Interviewer: The target is a putative bacterial PIN-domain nuclease: MKLLLDQNLSRRLLPVLEEAFPGSRHVVQLGMEQASDIAIWEYAAANDFVIATRDRDFLERSVLLGHPPKILQIRLGNCGVQAVADLLLRHRVVLGEFGVDPDKAYLLLP

The starting nanobody, numbered sequentially along its chain, is: QVQLVESGGGLVQAGGSLRLSCAASGRTFSINSMGWFRQAPGKERESVAAISRDGDPLHYADSVKGRFTISRDNSKNTVYLQMNSLKPEDTAVYYCAAAALIDLRYDEYEVYWGQGTQVTVSS

Folding the sequences together gives this model.
Amino acid sequence: MKLLLDQNLSRRLLPVLEEAFPGSRHVVQLGMEQASDIAIWEYAAANDFVIATRDRDFLERSVLLGHPPKILQIRLGNCGVQAVADLLLRHRVVLGEFGVDPDKAYLLLP
Amino acid sequence: QVQLVESGGGLVQAGGSLRLSCAASGRTFSINSMGWFRQAPGKERESVAAISRDGDPLHYADSVKGRFTISRDNSKNTVYLQMNSLKPEDTAVYYCAAAALIDLRYDEYEVYWGQGTQVTVSS
């Protein structure tokens, strides 16, 4: 499972997540930091990314439209990069199962 | 707690136009995105178009781009699908759907469906 990190998550997550989520990217690495939500959505679907985000915008699309792409909604309050990384690493088995489940379009963490 | 009623379906010749309407009632303040789906006989239901709460289109199926237009009027709690240049392949039951936010604390949504309206396009 590879994540596409939205602008509202730190690029500093990528080194910490490399072993658990190989191939993960941040929208800045793709030159998409100013791209529309629909452009990010379509890119993620075409390239087999799970979109990871703090905002509800992708969740609201997913509820009606389903997947691809799958959406990982991060619901941590005001917190640092390590707290997000710890959350993702602690749930890596659940996330692996989510990534291959054809019946689940989105997952909320925690 | 949200009811959706479609109207505007019917029989039309190829190249013609129809406008579908879907009126929402009940807890309409909780409605976020709305959309149109369709199911032809022997086929799986597919998304046709979707629109945000603010009236921005979210999606058009490739097969309808340039021919169909989704819109909504929040003062009437109604979503529309203007269908132009209709083809026999557009023949299906068209369903209205609405995603409603039922618990903001948990980002919990529910999708409500209308009963469907038949669109038949003859050649």

Where do they meet?

Designer: Mostly along a helical stretch of the target. Binder D107 forms salt bridges with target R56 and loop residue R75, while binder Y109 lies against target L59, E60 and V63, hydrogen-bonding to E60. Binder L58, F37, H59 and V111 meet target R61, L64, L65 and V63, respectively. All structures and binding effects here are computed, not measured.

Interviewer: What does G35I+A99Y do to the nanobody?

Designer: It is strongly disfavored by the calculation, with no reliable pose. G35 in CDR1 and A99 in CDR3 both graze target L64, and A99 also grazes V63. Larger side chains may not fit there.

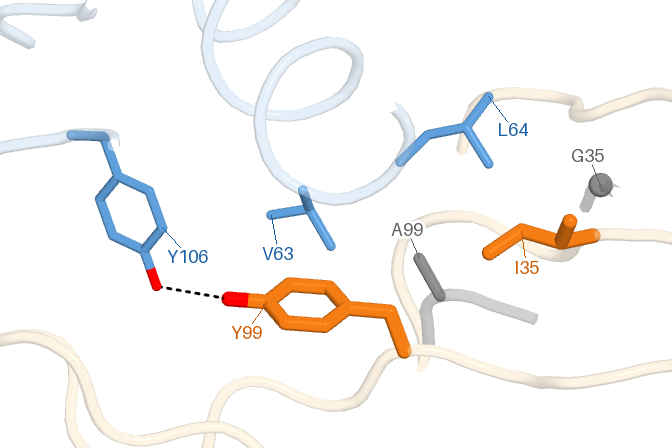
G35I+A99Y near target V63, L64 and Y106, with old side chains gray, new ones orange and target residues blue. Here and below, any dashes link polar atoms that lie close in one sampled model; some don't hold up in repeat predictions, and the text doesn't count them.

Interviewer: And L58A+L101F?

Designer: Computed binding is essentially unchanged, so the start remains the incumbent, our best so far. In CDR2, alanine keeps leucine's contact with target R61 and adds a backbone hydrogen bond. Position 101 goes from brushing target R56 to no consistent contact. Binder N32 and S33 gain hydrogen bonds to target E60, without net benefit.

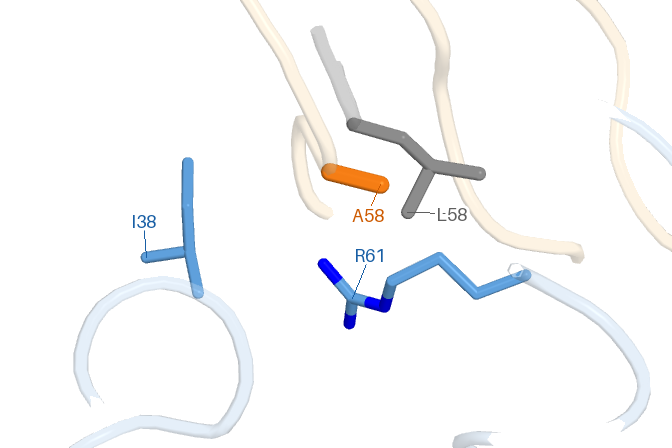
L58A beside target I38 and R61.

Interviewer: How about G35Y+L101Y?

Designer: That is predicted to be severely damaging. Tyrosines replace residues that only skim target L64 and R56, and no trustworthy pose emerges. Crowding at 35 is plausible, but either mutation could be responsible.

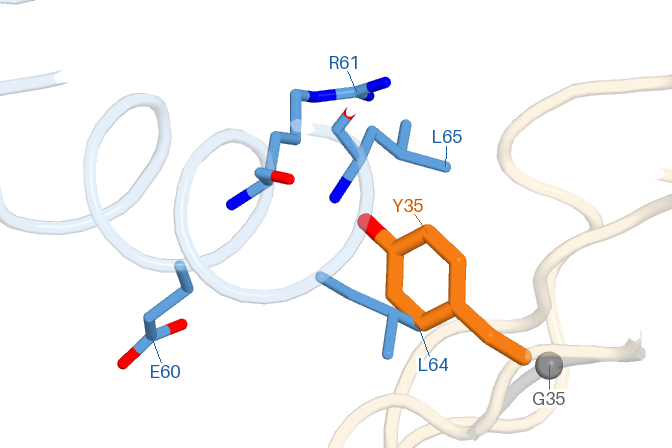
G35Y overlaid on the earlier pose, with target E60, R61, L64 and L65.

Interviewer: What about G35S+Y106F?

Designer: Computed binding drops sharply, and the placement becomes uncertain. Binder Y106, lightly touching target R75 and L108, loses only its hydroxyl. With position 35 involved again, I suspect even serine is too large beside target L64.

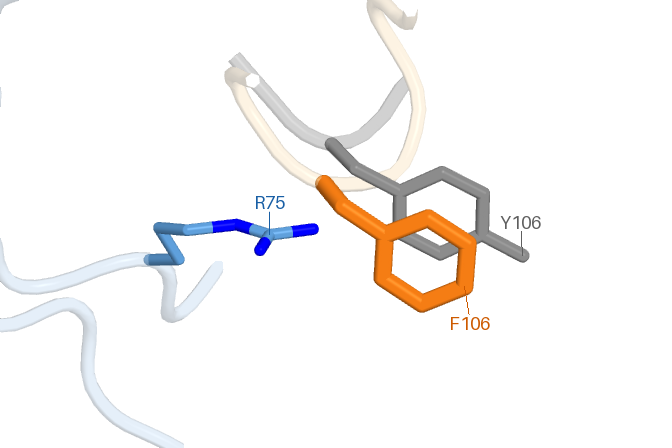
Binder Y106F near target R75.

Interviewer: And P57I+D107L?

Designer: This mutant is predicted to bind more tightly and becomes the incumbent. In CDR3, leucine gives up aspartate's salt bridges but rests against target R56, L59 and R75. Arginine stems offer nonpolar surface, and leucine is easier to strip of water than aspartate, which may explain the gain. However, I57 also brushes target I38 and R61, where proline had no lasting contact, so credit remains undivided.

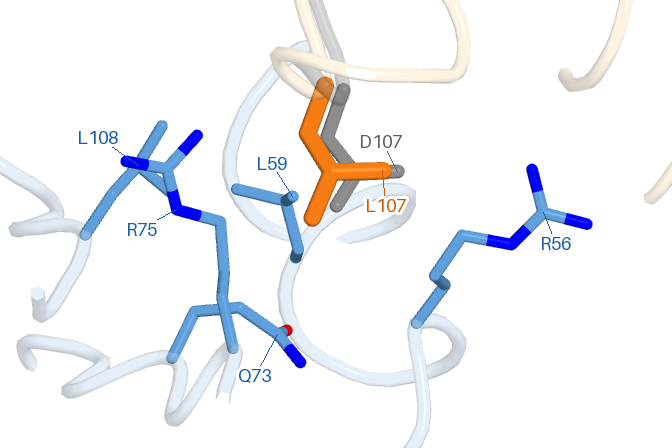
D107L among target R56, L59, Q73, R75 and L108.

Interviewer: From there, A98I+L107F?

Designer: Computed binding goes down. Position 98 still only grazes target L64. Phenylalanine keeps leucine's partners and reaches target Q73, while binder Y109 gains a hydrogen bond to target R56. These added contacts don't explain the decline.

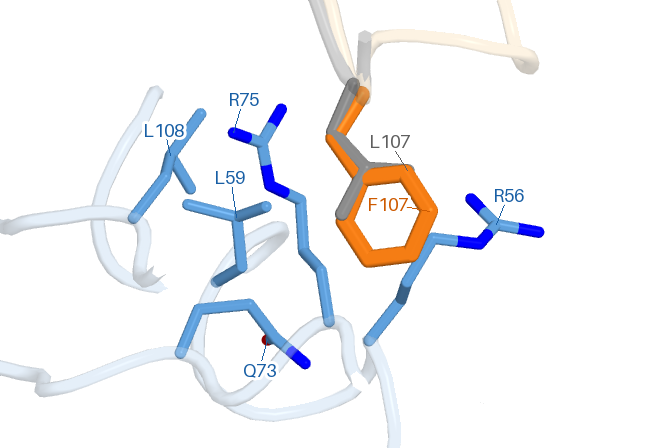
L107F among target R56, L59, Q73, R75 and L108.

Interviewer: What does L58P do?

Designer: It is predicted to bind more weakly. L58 now both touches target R61 and hydrogen-bonds to it through the backbone, whereas proline merely brushes target I38. Its ring may restrict the loop unhelpfully. Gains elsewhere, including a salt bridge from binder K65 to target E42, don't compensate.

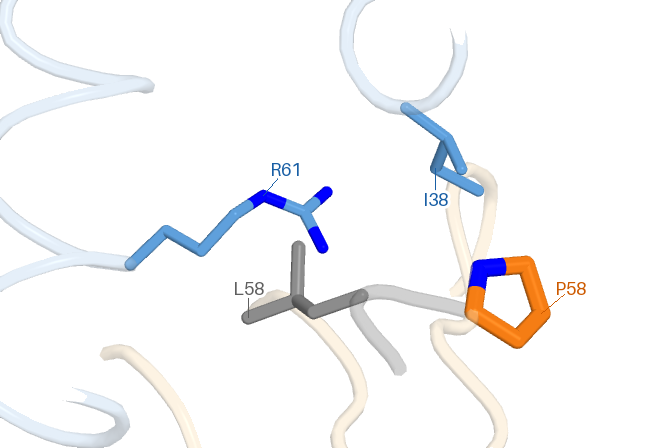
L58P beside target I38 and R61.

Interviewer: And G35S+L107K?

Designer: The calculation heavily disfavors it and finds no dependable pose. Lysine would bring positive charge to leucine's place between target R56 and R75. But G35S, beside target L64, is present too, so I can't single out repulsion.

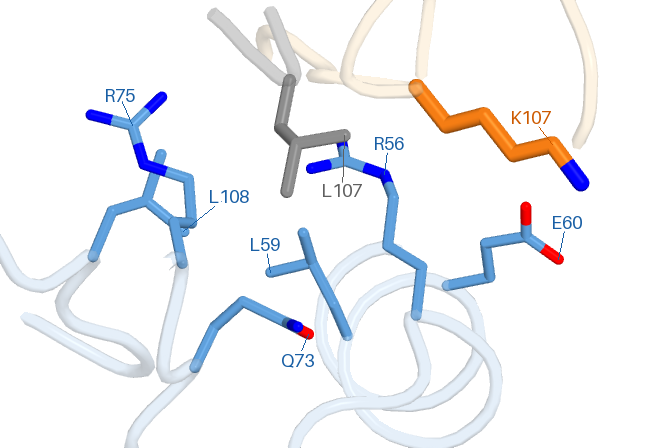
L107K with target R56, L59, E60, Q73, R75 and L108.

Interviewer: How does L58I+Y109W fare?

Designer: Computed binding falls steeply, leaving no credible arrangement. The mutations alter both the contact with target R61 and the tyrosine covering target L59, E60 and V63. Tryptophan is bulkier and lacks the hydroxyl, though isoleucine's branching could also matter.

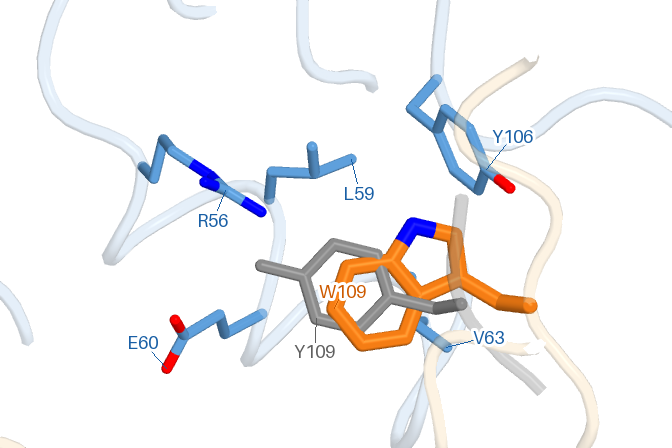
Y109W with target R56, L59, E60, V63 and Y106.

Interviewer: What about N32R+S33I?

Designer: The pair is predicted to be advantageous and joins the incumbent. In CDR1, arginine turns asparagine's hydrogen bond with target E60 into a salt bridge, despite approaching the like-charged target R56. Serine only skims target E60 and L64, while isoleucine nestles against both and R61. Charge pairing and added burial could each help.

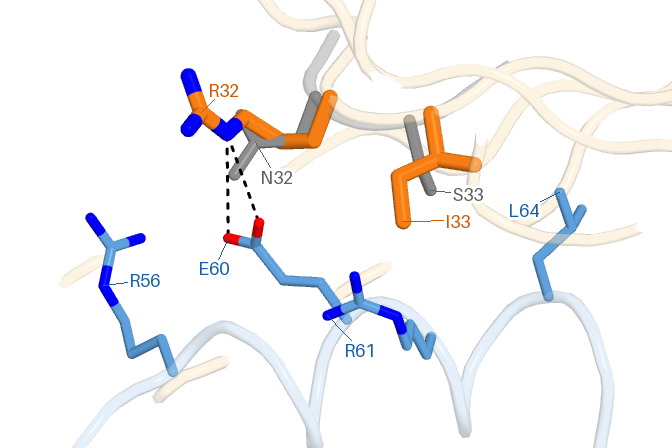
N32R+S33I with target R56, E60, R61 and L64.

Interviewer: And A99T+Y109A?

Designer: It is predicted to bind far more weakly, and the pose shifts. Position 99 keeps its contact with target L64, but A109 retains only a faint touch of target V63, losing the E60 hydrogen bond. Binder I33 also loses target R61, and binder L107 loses target R56 and L59. The tyrosine probably steadies the wider interface.

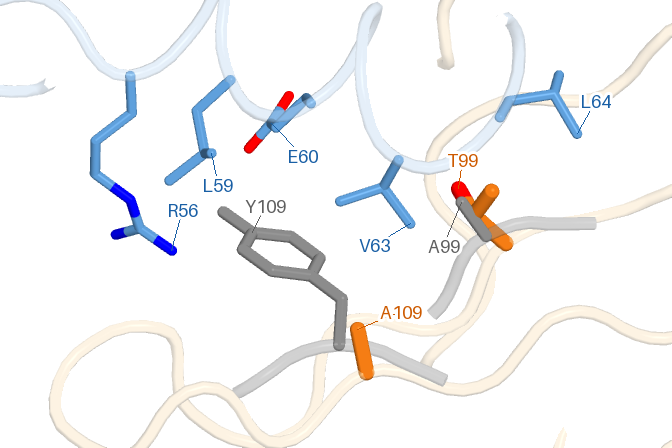
A99T+Y109A with target R56, L59, E60, V63 and L64.

Interviewer: How about I33V+Y109W?

Designer: This one is disfavored by the calculation. Valine keeps target E60 and L64 but loses R61. Tryptophan covers the same residues as tyrosine without hydrogen-bonding to target E60, and binder L104 leaves target R56. The missing bond may matter, though it isn't isolated.

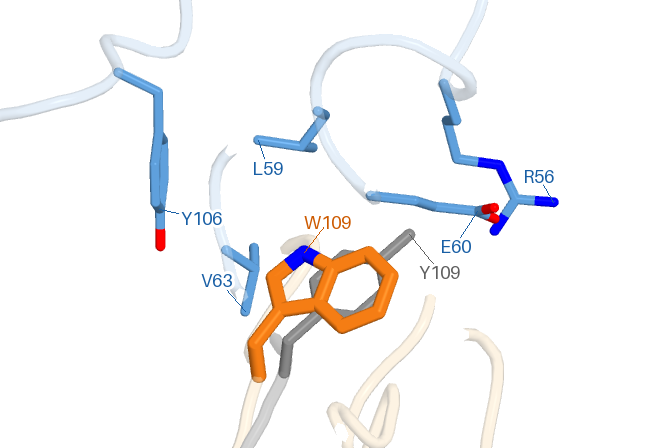
Y109W beside target R56, L59, E60, V63 and Y106.

Interviewer: What does binder E108L do?

Designer: It is predicted to be tolerated, with no real change, so the incumbent stays. Neither side chain at this CDR3 position engages the target consistently, which presumably makes its chemistry unimportant here.

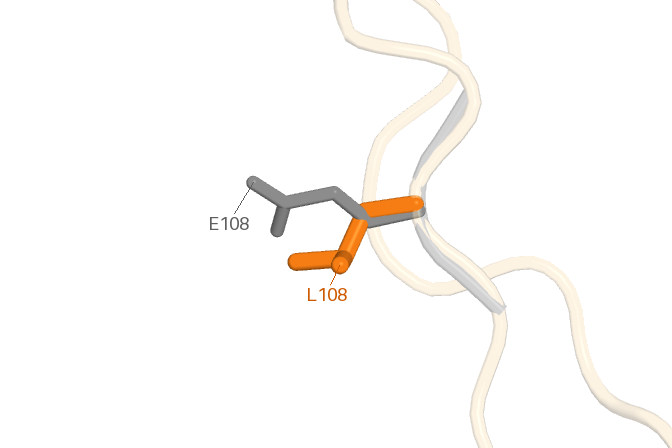
Binder E108L, with no target residue close enough to draw.

Interviewer: And L58K+Y109V?

Designer: That is predicted to be very damaging, with no settled pose. Lysine would put positive charge beside target R61. Valine lacks both tyrosine's reach across target L59, E60 and V63 and its hydrogen bond. Either could hurt.

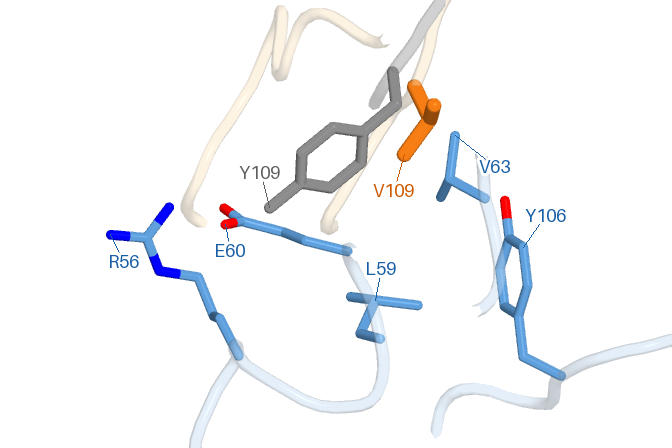
Y109V overlaid on the earlier pose, with target R56, L59, E60, V63 and Y106.

Interviewer: What about I33T?

Designer: Computed binding holds about level, and I33 is retained. Threonine keeps target E60 but loses R61 and L64, while binder A50 gains target L65. Isoleucine's extra contacts therefore seem dispensable, hinting that R32 supplies much of their joint gain.

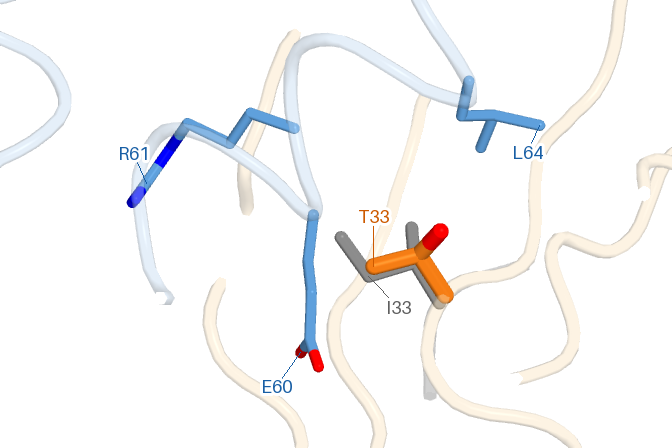
I33T with target E60, R61 and L64.

Interviewer: And L58G?

Designer: Computed binding goes up, making this the incumbent. Leucine's contact with target R61 gives way to light touches of target I38, R61 and L65. Binder I57 gains a backbone hydrogen bond to R61 and binder A50 meets L65, although binder A99 loses target L64. Glycine's flexibility may let CDR2 settle better, consistent with rigid proline being disfavored.

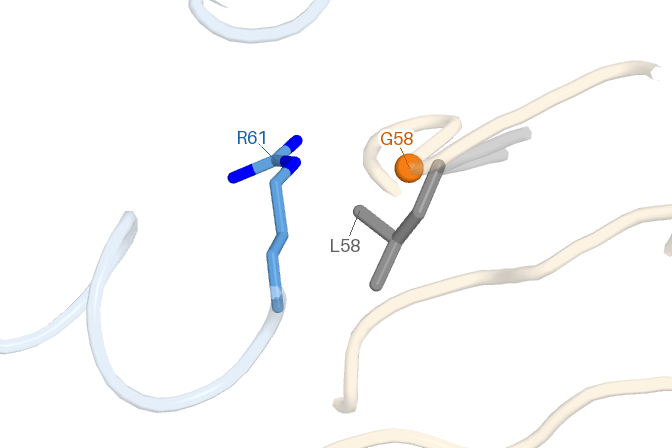
L58G beside target R61.

Interviewer: How does I57P+G58L fare?

Designer: Restoring these starting residues is predicted to weaken binding. L58 takes over the backbone hydrogen bond to target R61, but proline only grazes target I38, where isoleucine sits snugly. Losing that contact and glycine's freedom may both contribute.

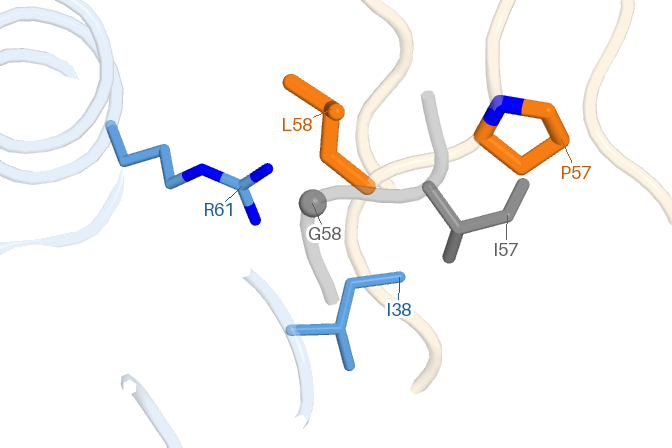
I57P+G58L with target I38 and R61.

Interviewer: Which design comes out best?

Designer: The one carrying N32R+S33I+P57I+L58G+D107L, which has a confidently modelled interface and is predicted to bind far more tightly than the start: QVQLVESGGGLVQAGGSLRLSCAASGRTFSIRIMGWFRQAPGKERESVAAISRDGDIGHYADSVKGRFTISRDNSKNTVYLQMNSLKPEDTAVYYCAAAALIDLRYLEYEVYWGQGTQVTVSS

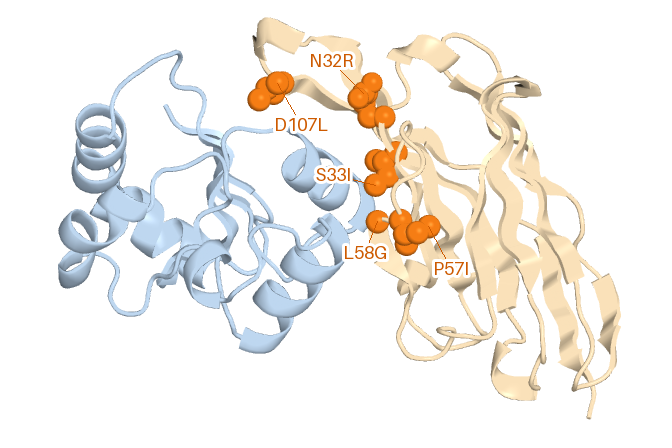
The final complex, with the target pale blue, the binder pale orange and side chains differing from the start as orange spheres.

Interviewer: So what does this target want from a binder?

Designer: The predictions favor nonpolar coverage of its helical face, with a few well-placed polar partners. In CDR3, that means tyrosine at 109, spanning target L59, E60 and V63 and hydrogen-bonding to E60, and leucine at 107, against target R56, L59, R75 and L108. In CDR1, they favor arginine at 32 to pair with target E60, while 33 accepts isoleucine or threonine. In CDR2, they favor isoleucine at 57 against target I38, followed by glycine, letting the backbone reach target R61. Binder F37, A50, H59, A99 and V111 cover target V63, L64 and L65, and framework K65 pairs with target E42.

The predictions argue against proline at 58 and against replacing G35 or Y109, although those two are only ever changed alongside another position. Lysine beside the target's arginines also looks risky, with the same caveat. Extra contacts alone do not ensure tighter computed binding.